The site on this EthD family reductase from Agromyces posed a problem of mixed chemistry. It was largely helical, with leucines, alanines and glycines lying among threonines, aspartates and a lysine, so a binder had to cover nonpolar surface while accommodating the polar groups beside it. All structures and outcomes described here were computed, and none was checked by experiment.

Target sequence: MDEVKLSLIIEVPARPVEFESAFPALLDLAGTMPGLLRIETARIFPCRDGSPSPVHRTLDLYFDSYRTASRATDTPLAKTFFDGLTGAGGRFTRLLGHVETHATACAVPSGMQWPAREAALAGQAA

Starting nanobody: QVQLQESGGGLVQAGGSLRLSCAASGSIATIGIWGWYRQAPGKQREFVAISLPFLPDYAGSVKGRFTISRDNAKNTVYLQMNSLEPEDTAVYYCNVLRNFRNYWGQGTQVTVSA

Here is the predicted structure of the unmutated complex.
């Protein structure tokens, strides 16, 4: 599967409290995009030297293909979502990318036993 | 959890006006997106209007003729429909989107005669 994600890199708004009060509704609206598989968002920590990050949030919208993502973002409700972000004071960069997923070995400390079969199946079901 | 009740539909001649209302059980005044959708016979349900906390938006076919508004004290949203055309004939549905869940009313019939 060649998942595609639309990443929004949202700069620190002039009025962060006002932006954050509007964001839950905007997030709900993003959830209506057709063919959307999942959403991830992150509030960005300050830089390690304590200085503020220029980025306030990231928002990642996942789709099963470039075509699906393109069609979803061309809808009237998607336009309303992007305009709403701007209206709430958000400036953002839109990035569309192929998702590459790399499984790594599950790290198990030396001497530890794996949980029973049900736990392994639960991980597989998630 | 959220129940929606539409009212205000009816029969009207082309060029006329109607005002639809949608009342909700419970309070959704501070967070929530109200919307109006419509469905003509044999067609897919289509977007009409949406009320974000600070920005309404409309389908192109109704822009300038329809106005969405809300009264948070009454937990009610309205759709003022002016300059109605026969192609506006449909069942109109109220919608609330909250926490990624859509809640729908039962619909109210609007019929616009030539």
């Amino acid at each position: 599967m060649d998942e595609v994600k639309l990443s929004l890199i949202i700069e620190v708004p002039a009025r962060p409290v006002e932006f954050e009060s509007a964001f839950p509704a905007l997030l709900d609206l993003a959830g209506t995009m057709p063919g959307l598989l999942r959403i991830e968002t992150a509030r960005i920590f300050p830089c390690r030297d304590g200085s503020p990050s220029p980025v306030h949030r990231t928002l990642d919208l996942y789709f099963d293909s470039y075509r699906t993502a393109s069609r979803a973002t061309d809808t009237p409700l998607a336009k309303t979502f992007f305009d709403g972000l701007t209206g709430a004071g958000g400036r953002f960069t839109r990035l569309l990318g192929h998702v590459e997923t790399h499984a790594t070995a599950c790290a198990v400390p030396s001497g530890m036993q794996w949980p029973a079969r049900e736990a392994a199946l639960a991980g597989q079901a998630a | 959890q959220v129940q929606l009740q539409e009212s205000g539909g009816g029969l009207v001649q082309a060029g006329g006006s109607l005002r639809l209302s949608c009342a909700a059980s419970g309070s959704i005044a501070t967070i929530g997106i109200w919307g109006w959708y419509r469905q003509a016979p044999g067609k897919q349900r289509e977007f009409v209007a949406i009320s974000l906390p600070f920005l309404p938006d409309y389908a192109g076919s109704v822009k300038g003729r329809f106005t969405i508004s809300r009264d948070n004290a009454k937990n009610t949203v309205y759709l003022q429909m002016n300059s109605l055309e026969p192609e506006d004939t449909a069942v109109y549905y109220c919608n609330v989107l909250r926490n990624f869940r859509n809640y729908w009313g039962q619909g109210t019939q609007v019929t616009v005669s030539a």

Residues are numbered sequentially along each chain, without an antibody numbering scheme. At the start, the nanobody's CDR2 lay against the target's Ala22, Ala25, Leu29, Thr80, Asp83 and Ala88, while CDR3 covered target Leu27, Asp28, Gly31, Thr32 and Ile39. Every swap was made in the nanobody, and each candidate was compared with the baseline, the best design up to that point.

The first candidate, Phe100→Leu in CDR3, ranked worse. The phenylalanine had rested on target Leu27, Asp28, Gly31 and Ile39, with a backbone hydrogen bond to Asp28. The leucine variant could not be placed reliably, so its contacts were unknown. A flat ring may cover the surface around a glycine better than a smaller, branched side chain.

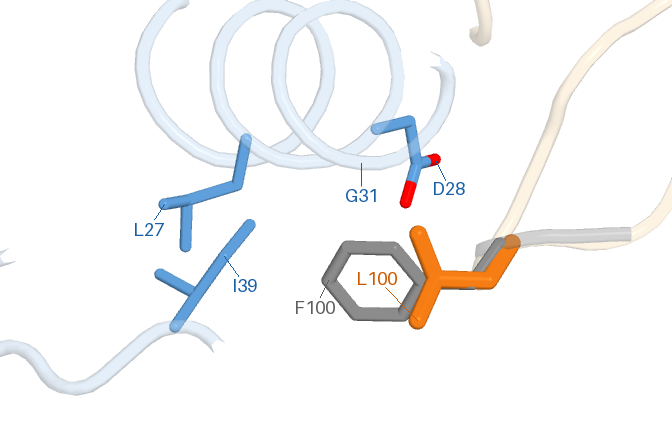
Phe100→Leu near target Leu27, Asp28, Gly31 and Ile39, with the old side chain in gray, the new one in orange and target residues in blue. Dashes in these pictures mark polar contacts in a single prediction; the discussion ignores those that don't recur across predictions.

With Ile50→Leu and Phe54→Asp together in CDR2, the modelled interface deteriorated. Ile50 had only grazed target Leu29, Leu77 and Thr80, whereas Phe54 had packed against Ala22 and Ala88. No dependable binding geometry emerged. Putting a carboxylate on that nonpolar patch was plausibly costly, but the effects of the two swaps could not be separated.

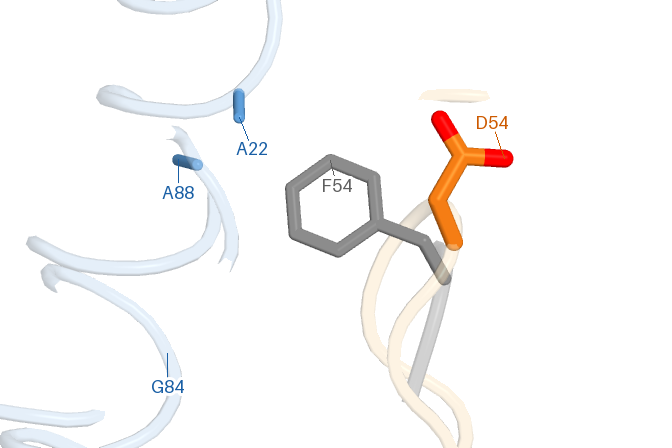
Phe54→Asp beside target Ala22, Gly84 and Ala88.

Asn102→His in CDR3 was predicted to be beneficial and entered the baseline. The asparagine had no stable partner, and the histidine just reached target Thr32. Elsewhere, the nanobody's Asp57 now sat near the like-charged target Asp83. The ring may have extended the edge of the interface, though so light a touch explained little.

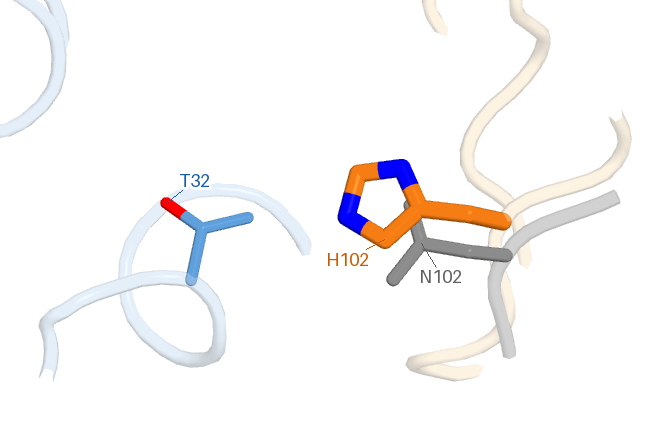
Asn102→His next to target Thr32.

Leu97→Ile, also in CDR3, was predicted to be neutral and was not kept. In this baseline the leucine packed on target Asp28, and the isoleucine added Leu29 and Thr32. The nanobody's Ile50 also settled against target Thr80, and His102 against Thr32. The extra contacts brought no advantage, suggesting that either isomer filled the space adequately.

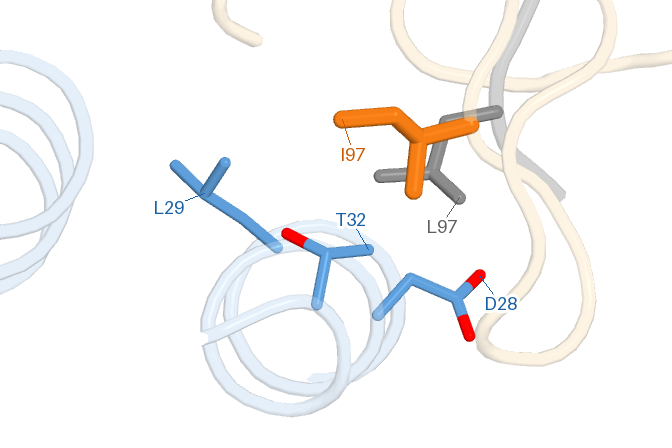
Leu97→Ile among target Asp28, Leu29 and Thr32.

Phe54→Trp was predicted to boost binding greatly and was carried forward. The phenylalanine had lain across target Ala22, Gly84, Gly87 and Ala88. Tryptophan kept these contacts, reached Ala25 and Leu26, and formed a hydrogen bond to the backbone of Gly84, while the nanobody's Ile50 gained packing on Thr80. Glycines and alanines leave room for a broad ring to approach a helix closely, and the indole NH offers a donor that phenylalanine lacks. Both features probably helped.

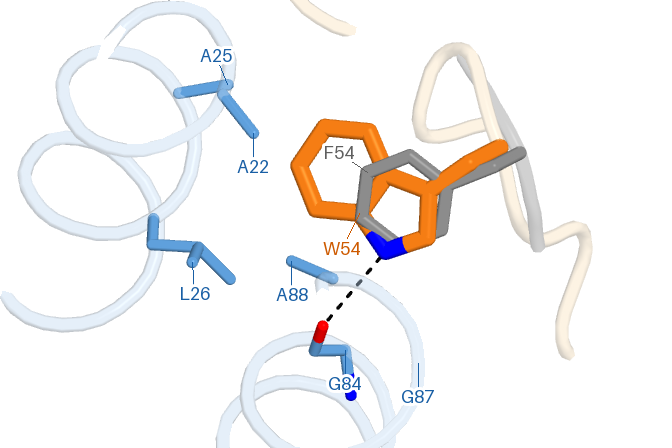
Phe54→Trp against target Ala22, Ala25, Leu26, Gly84, Gly87 and Ala88.

The Phe100→Lys candidate ranked far worse. The backbone hydrogen bond to target Asp28 survived, but the packing on Leu27, Asp28, Gly31 and Ile39 disappeared, and lysine formed no salt bridge with the aspartate. Together with the leucine result, this pointed to a need for an aromatic face at position 100.

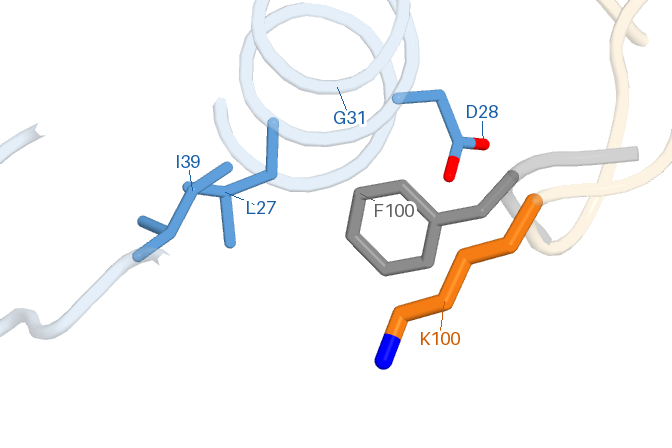
Phe100→Lys near target Leu27, Asp28, Gly31 and Ile39.

Leu52→Gln in CDR2 was predicted to impair binding severely. The leucine had been packed against target Leu29, and with glutamine the complex had no trustworthy arrangement. An amide at this hydrophobic contact may have had to shed water without finding a hydrogen-bonding partner.

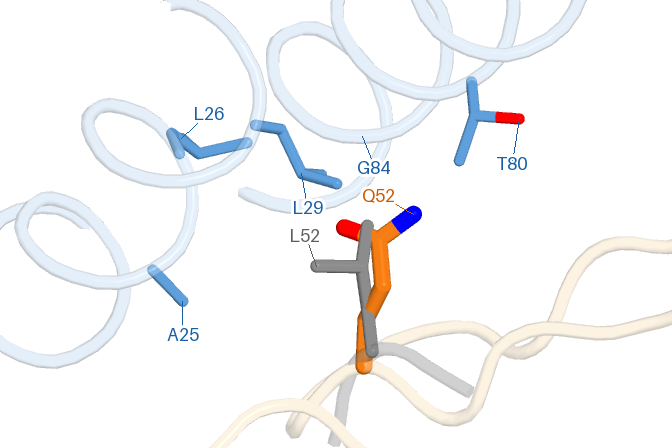
Leu52→Gln among target Ala25, Leu26, Leu29, Thr80 and Gly84.

The modelled interface improved with Gly32→Lys in CDR1, which joined the baseline. The glycine had made no lasting contact, and the lysine only brushed target Ala25. Other nanobody residues changed partners: Asp57 gained a salt bridge to target Lys79, Leu97 gained packing on Leu29, and Phe100 lost Ile39. The benefit may therefore have been indirect, perhaps from replacing a flexible glycine in the loop.

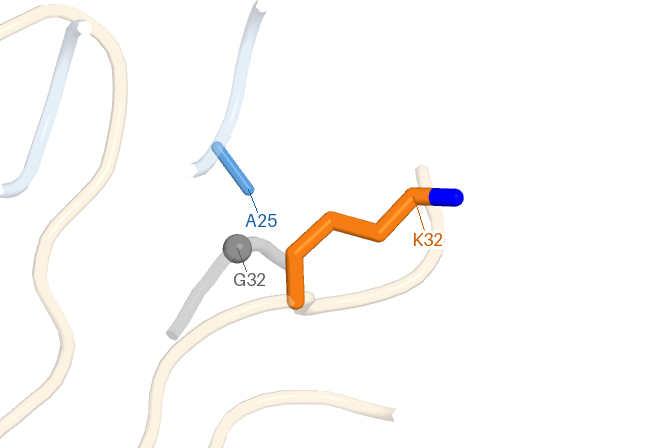
Gly32→Lys beside target Ala25.

Pro56→Thr and Asp57→Asn, made together in CDR2, ranked better, and both were retained. Position 56 had no consistent target contact before or after. Asn57 preserved the aspartate's hydrogen bond and packing with target Thr80, giving up the salt bridge to Lys79 but also ending the like-charge approach to Asp83. A neutral amide may have suited this mixed-charge surface, although removing the proline could also have changed the loop. Neither swap was tested alone.

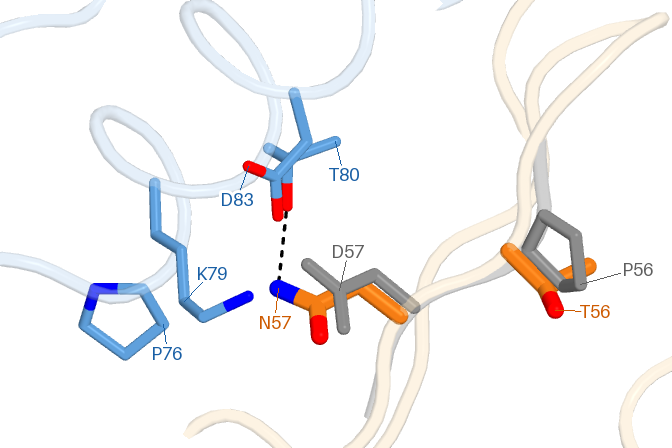
Asp57→Asn and Pro56→Thr near target Pro76, Lys79, Thr80 and Asp83.

Asn99→Asp in CDR3 left the ranking essentially unchanged, and the baseline stood. Both residues hydrogen-bonded to target Asp28 through the backbone. The new carboxylate lay near that of Asp28 at no evident cost, possibly because water screened the charges.

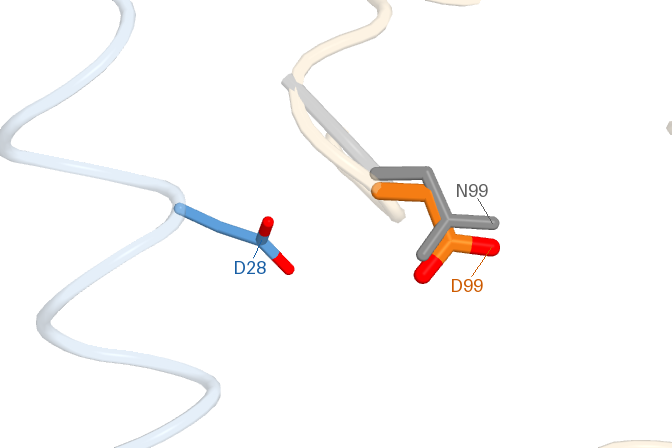
Asn99→Asp next to target Asp28.

Ile50→Val was predicted to be neutral and was set aside. Isoleucine packed on target Thr80, and valine touched both Thr80 and Leu77. The shorter side chain kept the same branched, nonpolar character, which apparently sufficed.

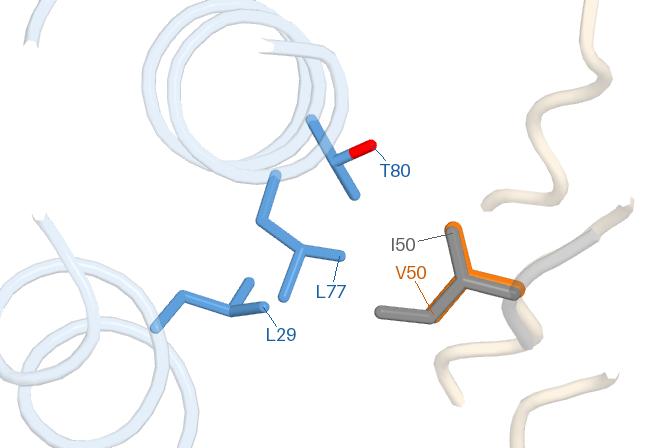
Ile50→Val near target Leu29, Leu77 and Thr80.

Combining Ile50→Gln with Leu97→Met was predicted to be deleterious. Gln50 still packed on target Thr80. Met97 kept Leu29 and Thr32 but exchanged Asp28 for Leu77, while the nanobody's Ile33 picked up Asp28 and Leu52 picked up Thr80. Either a partly buried amide or the more flexible methionine could have been responsible, and the contacts did not settle which.

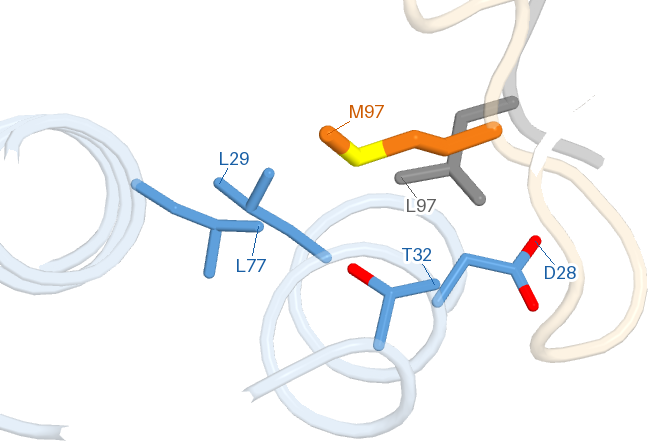
Leu97→Met among target Asp28, Leu29, Thr32 and Leu77.

The reversion Trp54→Phe ranked worse. The smaller ring held on to target Ala22, Leu26 and Gly84, but lost Gly87, Ala88 and the hydrogen bond to the Gly84 backbone. This supported the earlier inference that the indole's size and donor group suited the patch.

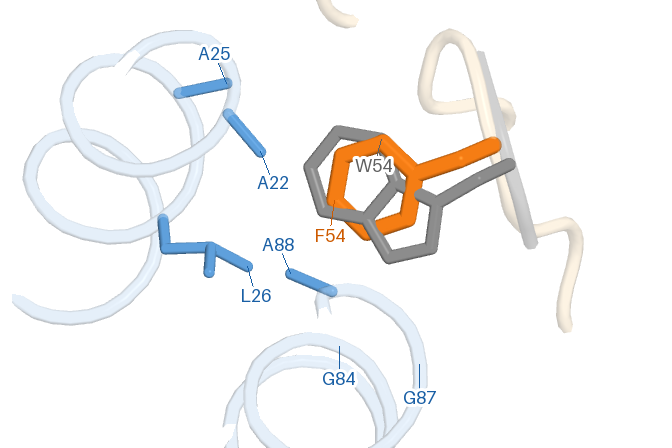
Trp54→Phe against target Ala22, Ala25, Leu26, Gly84, Gly87 and Ala88.

Leu55→Met in CDR2 made no appreciable difference to the modelled interface and was not adopted. Leucine packed on target Thr80 and Asp83, whereas methionine lay on Asp83 and Gly84, with the nanobody's Leu52 taking up Thr80. A nonpolar side chain of similar bulk seemed able to serve equally well.

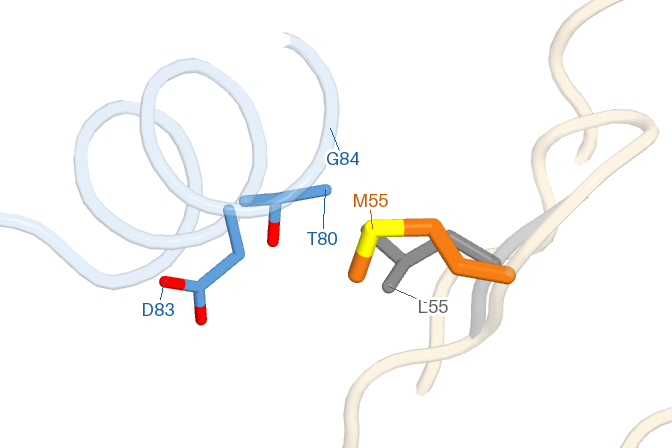
Leu55→Met beside target Thr80, Asp83 and Gly84.

For Asn99→Arg the prediction was neutral, so asparagine stayed. The backbone hydrogen bond to target Asp28 persisted, and the arginine made no salt bridge. Since neutral, negative and positive side chains fared alike, position 99 appeared to contribute mainly through its main chain.

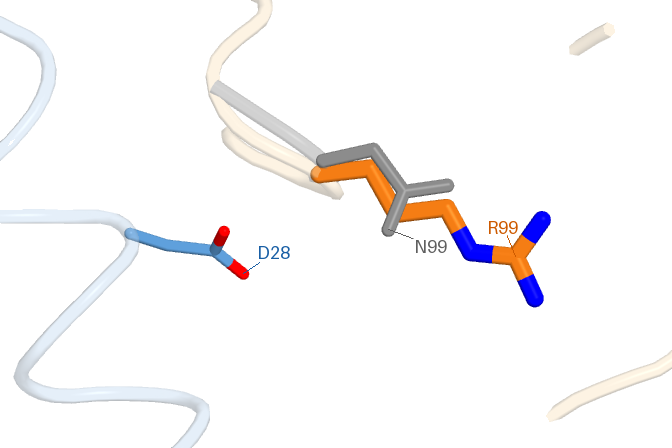
Asn99→Arg next to target Asp28.

Leu97→Ala was predicted to diminish binding. Leucine had packed against target Asp28, Leu29 and Thr32, while alanine scarcely reached Thr32. New contacts from the nanobody's Lys32 to target Ala25, Ile33 to Asp28 and Leu52 to Thr80 did not compensate. Given that isoleucine was tolerated, the likely cause was lost hydrophobic volume.

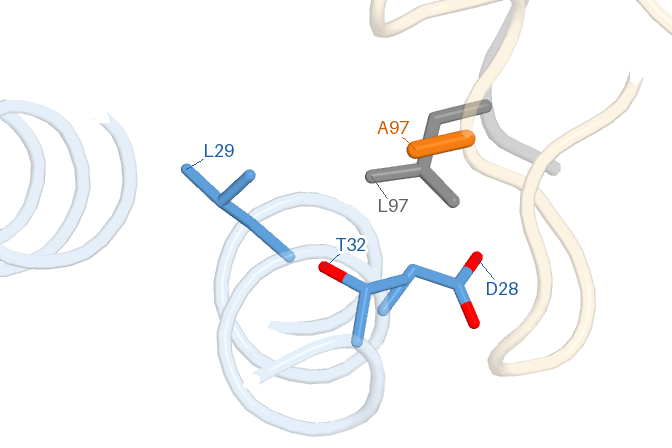
Leu97→Ala among target Asp28, Leu29 and Thr32.

With Leu55→Asn, the modelled interface deteriorated sharply. Packing on target Thr80 and Asp83 gave way to contact with Gly84 alone, although the nanobody's Lys32 gained packing on Ala25. Methionine had been acceptable here, so asparagine was probably too short and polar to cover this stretch of helix.

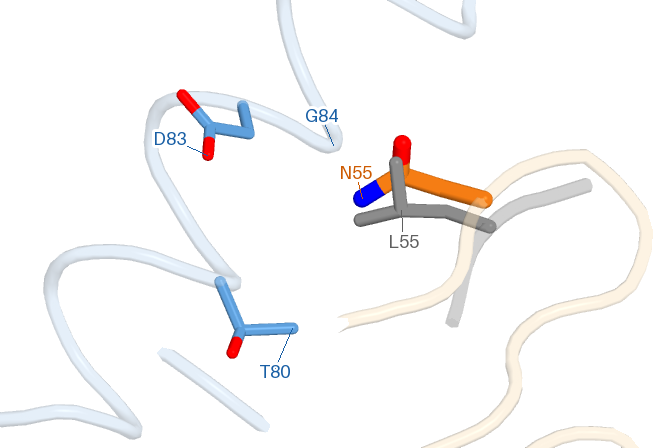
Leu55→Asn beside target Thr80, Asp83 and Gly84.

The best design carried Gly32→Lys, Phe54→Trp, Pro56→Thr, Asp57→Asn and Asn102→His. It ranked far better than the starting nanobody, and its interface was predicted with confidence.

Final nanobody: QVQLQESGGGLVQAGGSLRLSCAASGSIATIKIWGWYRQAPGKQREFVAISLPWLTNYAGSVKGRFTISRDNAKNTVYLQMNSLEPEDTAVYYCNVLRNFRHYWGQGTQVTVSA

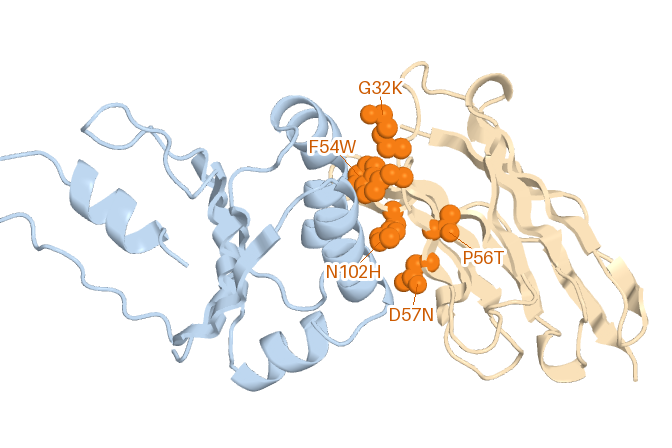
The whole final complex, with the target in pale blue, the nanobody in pale orange and side chains that differ from the start as orange spheres.

Overall, the predictions favored an aromatic ring from each of two nanobody loops: tryptophan at 54, spanning the target's alanine- and glycine-rich patch and hydrogen-bonding to the Gly84 backbone, and phenylalanine at 100, over target Leu27, Asp28 and Gly31. Around these they favored substantial nonpolar side chains, with leucine at 52 against target Leu29, leucine or methionine at 55 along Asp83, and leucine or isoleucine at 97 against Asp28, Leu29 and Thr32. Isoleucine or valine served at 50. The nanobody's Ile33 and framework Phe47 also packed on the target but were never varied.

Among polar residues, the models preferred Asn57 facing target Thr80, tested only alongside Thr56, and they preferred Lys32 and His102 at the nanobody's margins for less clear reasons. Position 99 accepted either charge while its backbone held target Asp28. The changes to avoid, by these predictions, were replacing the ring at 100, shrinking 54 or 97, and placing an amide at 52 or 55. Positive charge at 99 or 100 brought no predicted gain, despite the target aspartate nearby.